# Substitutions in a minibinder for phosphopantetheine adenylyltransferase

The target is phosphopantetheine adenylyltransferase from Bacteroidota.

Target sequence: MKRALFPGSFDPITNGHIEIIRRGLALFDEIVVGLGLNTSKQPMFSPDQRLRWIVEAFRDEPRVQVRPYTGLTVQFAREVNAQFILRGLRSAPDYEYERNIDLLNKYLDPSIETFYLFSSPETSFVSSTLVREVIRFHGHLEGLLPPHIIRDIYALYPGGRPVSTTFSPSATDPSHGS

Starting binder: MRKTKEQLYKEIEEGKKRLAERGWVLQVDPKSKFSFTRILEPKSPDSVWDDEVIEIVKEIIDNALQIVEINKEEQ

Backbone model:
């Protein structure tokens, strides 16, 4: 049994996260998606909302479990019997951020291995930070998030819909499928 | 019959070469002394995550788990 822990704050979970988790299911028998509840940040969305979004994203995938946690990620990896921590990277600079966390995790428990997958080109620009900025300005979320998350967020926008992004409305919308 | 660490490392290196032929780079963190931190990166936007690549990566992960288990026994 190969089990990996995919930890994160998921504020919100993005298509980038989902792509990495799906590729991880080809490599690992089970993935526990760990929703970290560490208190030093002020998230845009409540823990309950973030948890529901992740659970729904994987409701038809019994190999994915979703668990909230507090405390050290390597302790949680032990609690769920995961031998690996799975993380995604969008670019080489992302690795410097992840490296410090990886060094601490190895110091605390060298038996837990971290495995990094680079995002495919289609999702390499998708981050929770980018998504939260788009949300703050009530922008379009298609292609960035799953539809169930988009629906819930648009309901919070003024008028229940994103702002217009077109400079000229006469052009046919080139976007489709996502 | 259990493979030696030397055999397992050799198989991982062979797997890395097969990944490279298919447009994927597997790197080890050069600053890690005792870890199998793995970074799997596409060489280009055209690199494809297909069944052959997946199988190679699974074999590498299985070999890495065996090395971790041997290391636990040696402490």
């Amino acid at each position: 049994m190969k089990r990996a822990l995919f930890p994160g704050s998921f504020d919100p979970i993005t298509n980038g996260h989902i792509e990495i988790i799906r590729r991880g299911l080809a490599l690992f028998d089970e993935i526990v998606v760990g929703l970290g509840l560490n208190t030093s940040k002020q998230p845009m969305f409540s823990p309950d909302q973030r948890l529901r979004w992740i659970v729904e994203a994987f409701r038809d995938e019994p190999r994915v479990q979703v668990r909230p946690y507090t405390g050290l990620t390597v302790q949680f990896a032990r609690e769920v019997n995961a031998q690996f921590i799975l993380r995604g990277l969008r670019s080489a600079p992302d690795y410097e951020y992840e490296r410090n966390i990886d060094l601490l995790n190895k110091y605390l428990d060298p038996s837990i291995e971290t495995f990094y997958l680079f995002s495919s080109p289609e999702t390499s620009f998708v981050s929770s930070t980018l998504v939260r900025e788009v949300i703050r300005f009530h922008g379009h979320l298609e292609g960035l998030l799953p539809p169930h998350i988009i629906r819930d967020i648009y309901a919070l926008y003024p008028g229940g819909r994103p702002v217009s992004t077109t400079f000229s409305p006469s052009a046919t919308d080139p976007s489709h499928g996502s | 019959m259990r493979k030696t660490k030397e055999q397992l490392y050799k198989e991982i290196e062979e797997g890395k070469k097969r990944l490279a032929e298919r447009g994927w780079v597997l790197q080890v963190d050069p600053k890690s002394k005792f870890s199998f931190t793995r970074i799997l990166e596409p060489k280009s936007p055209d690199s494809v995550w297909d069944d052959e690549v997946i199988e190679i990566v699974k074999e590498i992960i299985d070999n890495a788990l065996q090395i971790v288990e041997i290391n636990k026994e040696e402490q």

All structures and binding outcomes here are computed predictions, not laboratory measurements.

## Round 1: T to S at position 37, D to E at position 62

Problem: The starting binder is the first reference. Its strand residue T37 hydrogen-bonds to target D102 and K106 and touches Y116; its helix residue D62 forms a salt bridge with target K2. What do these conservative substitutions do?

Solution: Predicted binding is weaker, so both are dropped. The complex cannot be modelled reliably, leaving the cause unknown.

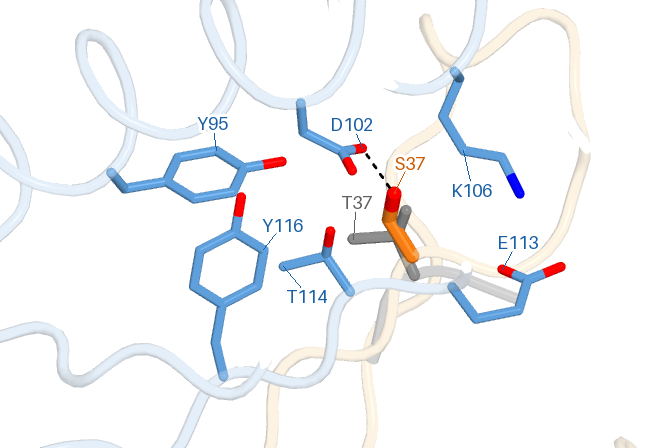
T to S at position 37 (old side chain gray, new orange), with target D102, K106 and Y116 (blue). Only one of the repeated predictions is pictured each time, with dashes for its possible hydrogen bonds; some don't hold up in repeat predictions, and the text doesn't count them.

## Round 2: F to Y at position 36, V to I at position 68

Problem: Binder F36 (strand) and V68 (helix) both touch target E113. How do slightly larger residues fare?

Solution: The pair is computed to be favorable and joins the reference. Y36 stays against target E113 without the backbone hydrogen bond, while I68 meets target S111. Either could be responsible.

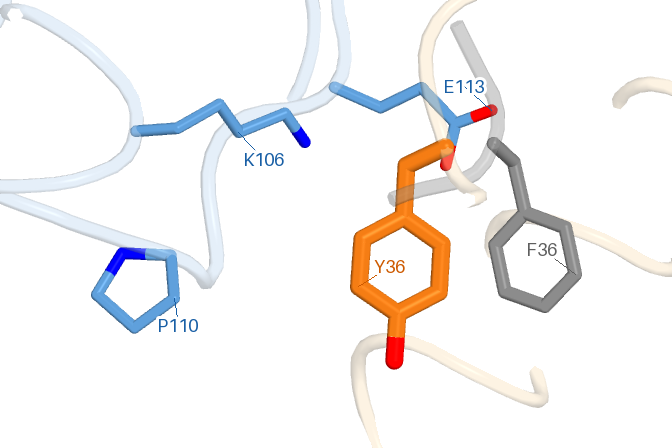
F to Y at position 36, with target K106, P110 and E113.

## Round 3: T to I at position 37, R to Y at position 38

Problem: Binder T37 touches target Y95 and Y116 and hydrogen-bonds to D102. Its neighbor R38 touches target F115 and forms a salt bridge with E113. What does reducing their polarity do?

Solution: Predicted binding is much stronger, making this the reference. I37 rests against target D102 and Y116. Y38 contacts target F84 and F115, hydrogen-bonds to E113 and retains backbone pairing with T114 and Y116. Binder Y36 gains backbone pairing with target T114. Better nonpolar packing and longer strand pairing probably contribute.

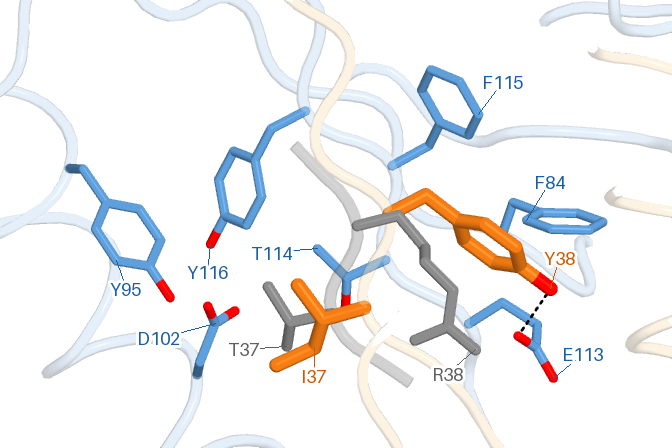
T to I at position 37 and R to Y at position 38, with target F84, D102 and E113.

## Round 4: V to R at position 25, I to V at position 39

Problem: On the binder's strands, V25 has no lasting target contact, while I39 touches target Y95 and Y116. What follows?

Solution: Predicted binding is essentially unchanged, and the reference stands. R25 finds no partner; V39 keeps both contacts and adds target F118, so the smaller branched residue seems tolerated.

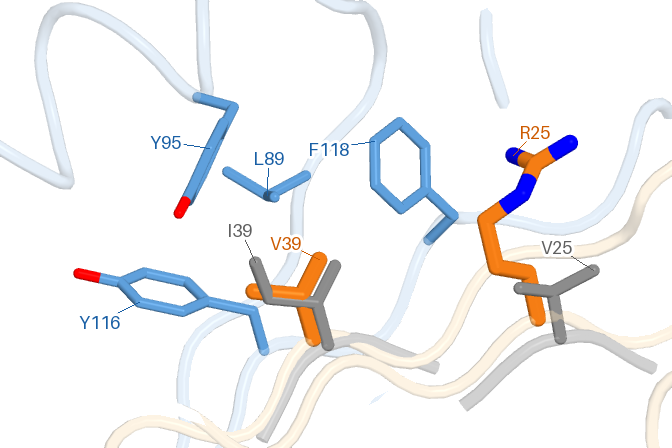
V to R at position 25 and I to V at position 39, with target Y95, Y116 and F118.

## Round 5: I to L at position 67, N to R at position 71

Problem: Binder helix residues I67 and N71 lack persistent target contacts. Does replacing them matter?

Solution: The pair is computed to be strongly unfavorable. R71 forms a salt bridge with target E113, but binder S35 and Y36 lose hydrogen bonds to target P110 and T114, respectively, suggesting a displaced strand.

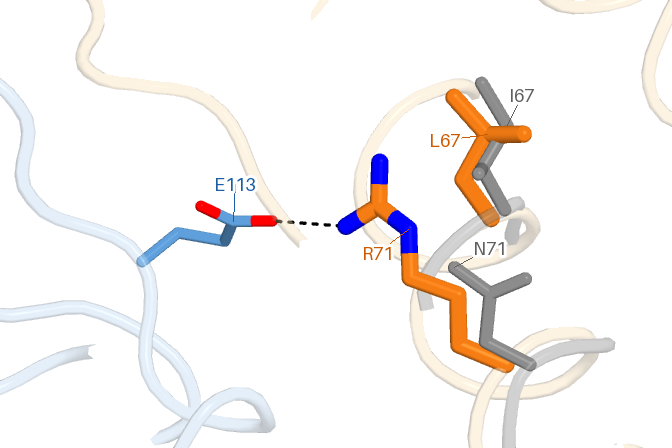
I to L at position 67 and N to R at position 71, with target E113 and the old binder overlaid on the new pose.

## Round 6: E to F at position 41, L to V at position 65

Problem: Binder E41 (strand) touches target F118; L65 (helix) touches target K2 and F84. How do an added ring and a shorter chain fare?

Solution: Predicted binding is weaker. F41 only grazes target F118, and V65 loses target K2, so packing probably loosens.

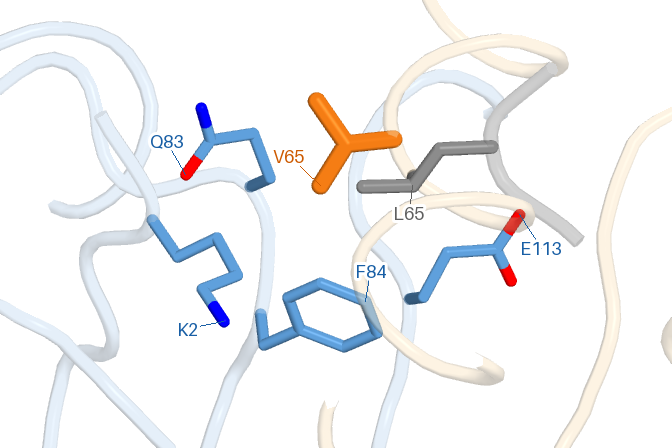
L to V at position 65, with target K2 and F84.

## Round 7: F to V at position 34, I to R at position 37

Problem: Binder loop residue F34 brushes target P110, S111 and E113; I37 contacts target D102 and Y116. Does a positive charge suit this site?

Solution: Together, the substitutions make predicted binding much weaker. V34 touches target P110. R37 forms a salt bridge with target D102 but approaches target R99, where repulsion may offset it.

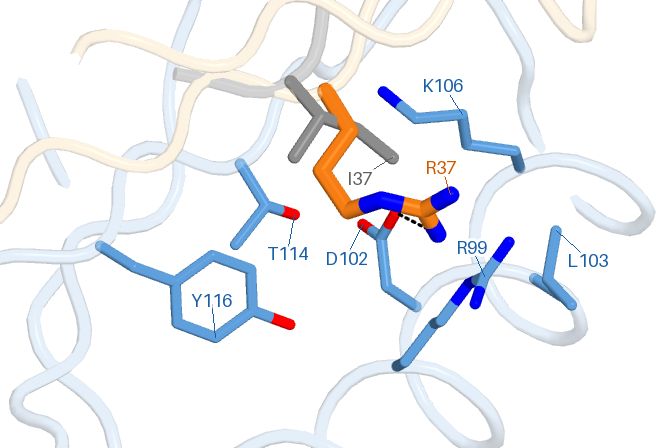
I to R at position 37, with target R99, D102 and Y116.

## Round 8: Y to W at position 38, L to I at position 40

Problem: Binder Y38 contacts target F84, E113 and F115; along the strand, L40 contacts target F115 and L117. What does reshaping both do?

Solution: This is computed to be highly unfavorable. I40 keeps the same partners, but W38 loses target F84, and binder Y36 unpairs from target T114. The larger ring may fit poorly.

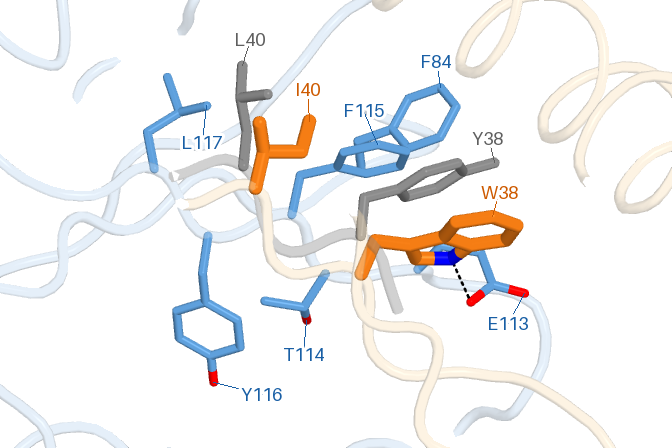
Y to W at position 38 and L to I at position 40, with target F84, F115 and L117.

## Round 9: F to N at position 34, I to L at position 39

Problem: Binder F34 skims target P110, S111 and E113; I39 meets target Y95 and Y116. How do an amide and an isomer compare?

Solution: Predicted binding is far weaker. N34 only brushes target E113. L39 adds target F118, but binder Y38 loses target F84 and its hydrogen bond to E113, perhaps because the strand shifts.

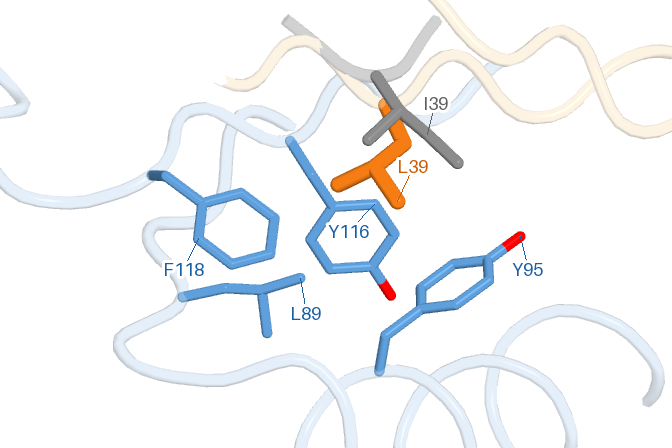
I to L at position 39, with target Y95, Y116 and F118.

## Round 10: E to L at position 41, W to E at position 49

Problem: Binder E41 touches target F118, and loop residue W49 covers target A26 and L27. What does relocating a negative charge do?

Solution: The move is computed to be very unfavorable. L41 still touches target F118, while E49 forms a salt bridge with target R23. That probably cannot repay the lost hydrophobic cover.

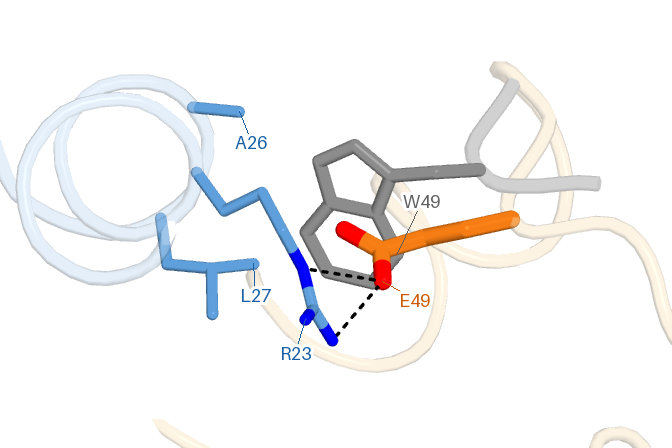
W to E at position 49, with target R23, A26 and L27.

## Round 11: K to L at position 31, F to W at position 34

Problem: Binder strand residue K31 lies against target K106; F34 grazes target P110, S111 and E113. What does more hydrophobic bulk do?

Solution: Predicted binding becomes much weaker. L31 adds target L103 and W34 settles against target P110 and S111, but binder Y38 loses its hydrogen bond to target E113, possibly part of the cost.

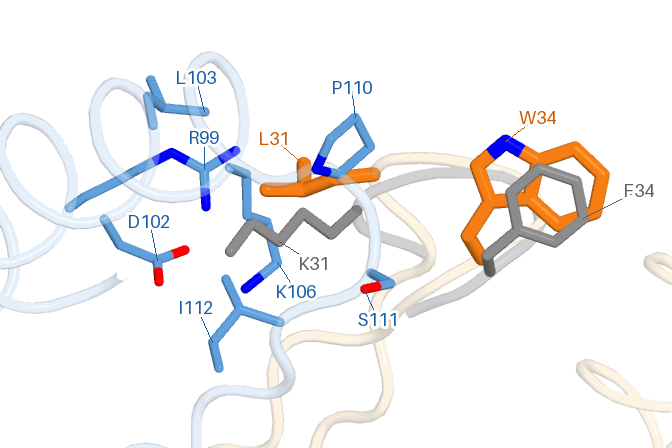
K to L at position 31 and F to W at position 34, with target L103, K106 and P110.

## Round 12: Y to S at position 36, P to Y at position 45

Problem: Binder Y36's backbone hydrogen-bonds to target E113 and T114; loop residue P45 has no regular target partner. Do these side chains matter?

Solution: Their replacement is computed to be strongly unfavorable. Y45 reaches target P121, while S36's backbone bonds to target K106 instead of T114. An aromatic residue at 36 may support the strand better.

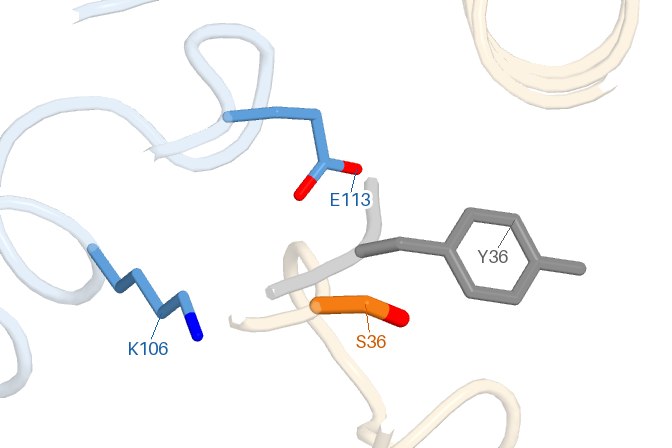
Y to S at position 36, with target K106 and E113.

## Round 13: V to W at position 57, K to F at position 58

Problem: Binder helix residues V57 and K58 touch target L27, and V57 also meets target F115. How do aromatics fare here?

Solution: Predicted binding is far weaker. Crowding is plausible, but no dependable structure emerges to show it.

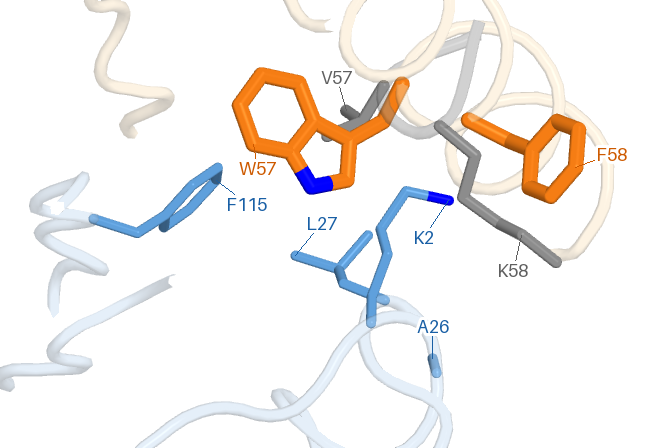
V to W at position 57 and K to F at position 58, overlaid on the reference pose, with target L27 and F115.

## Round 14: I to L at position 39, I to A at position 54

Problem: Binder I39 contacts target Y95 and Y116; helix residue I54 contacts target A26. What happens when both stay nonpolar but change shape?

Solution: The combination is computed to be highly unfavorable. L39 again adds target F118, while A54 scarcely reaches target A26 and L27. Lost packing or leucine's lower strand preference could be responsible.

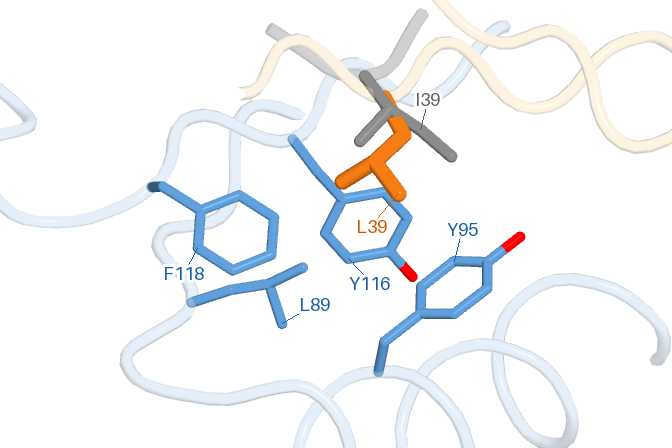
I to L at position 39, with target Y95, Y116 and F118.

## Round 15: K to M at position 31, S to N at position 32

Problem: Binder K31 touches target K106, and adjacent S32 hydrogen-bonds to target P110's backbone. What follows from replacing both?

Solution: Much weaker binding is predicted. M31 adds target R99 and L103, but binder positions 32 and 35 lose their hydrogen bonds to target P110, probably loosening this turn.

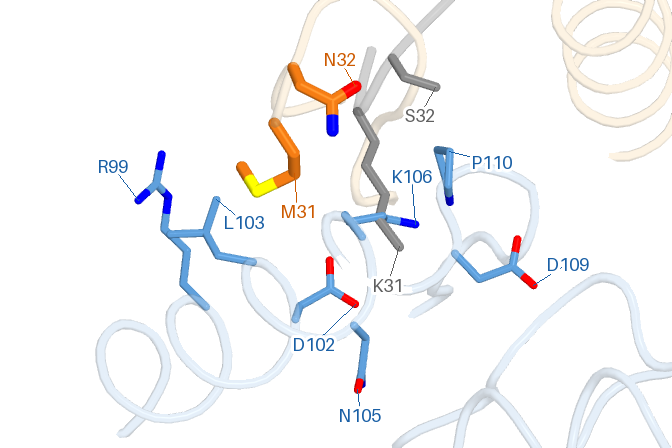
K to M at position 31 and S to N at position 32, with target L103, K106 and P110.

## Round 16: P to A at position 42, K to M at position 58

Problem: Binder strand residue P42 grazes target F118; K58 rests on target L27. How do these replacements compare?

Solution: Predicted binding is weaker. A42 loses the faint contact and M58 keeps target L27, which leaves the result largely unexplained.

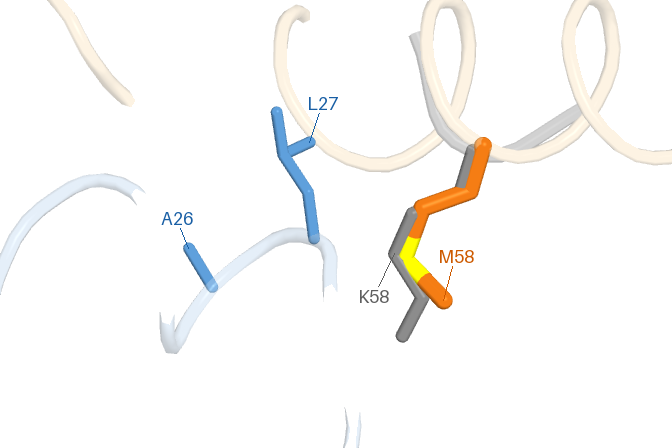
K to M at position 58, with target A26 and L27.

## Round 17: K to T at position 31, E to Y at position 41

Problem: Binder K31 and E41 touch target K106 and F118, respectively. What does removing both charges do?

Solution: It is computed to be very unfavorable. Both contacts persist and T31 adds target L103, but binder Y36 and Y38 lose hydrogen bonds to target T114 and E113, respectively, suggesting poorer strand alignment.

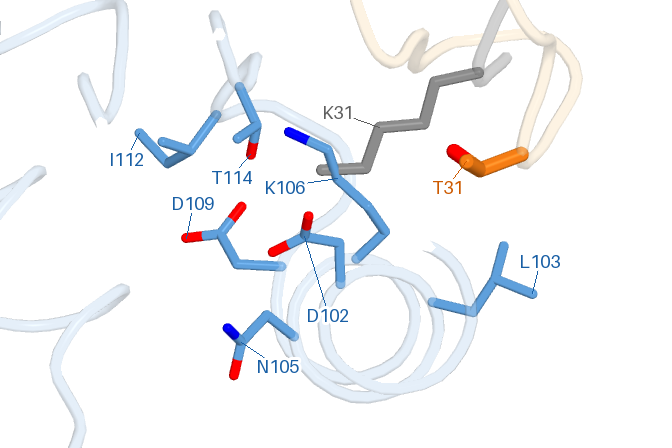
K to T at position 31, with target L103 and K106.

## What the predictions favor

The best design is the round 3 reference, carrying Y36, I37, Y38 and I68, with much stronger predicted binding than the start.

Final binder: MRKTKEQLYKEIEEGKKRLAERGWVLQVDPKSKFSYIYILEPKSPDSVWDDEVIEIVKEIIDNALQIIEINKEEQ

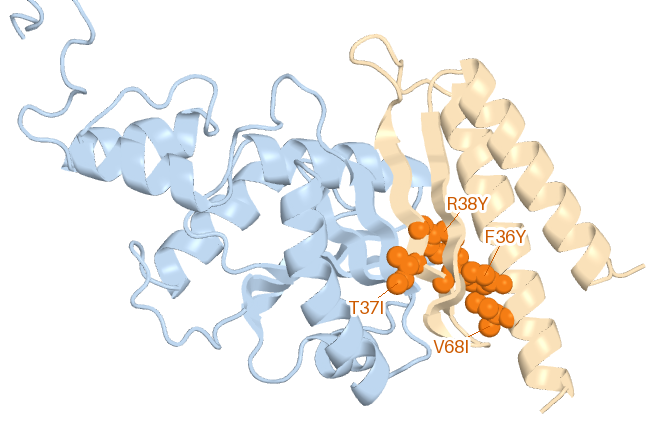
The final complex, with the target pale blue, the binder pale orange and substituted side chains as orange spheres.

The predictions favor a binder strand whose positions 36, 38 and 40 pair with the backbone of target T114, Y116 and F118. Preferred side chains are tyrosine at 36 and 38, isoleucine at 37, isoleucine or valine at 39, and leucine at 40. Alongside, hydrophobic binder W49, I54, V57, I61 and L65 cover target A26, L27, F84 and F115. Binder D62 pairs with target K2, while serines 32 and 35 hold target P110.

Because substitutions come in pairs, individual preferences remain inferences. The predictions argue against removing the charges at binder positions 31 and 41, leucine at 39, extra bulk at 38, 57 and 58, shrinking 54 or 65, and adding salt bridges at the expense of packing or backbone pairing.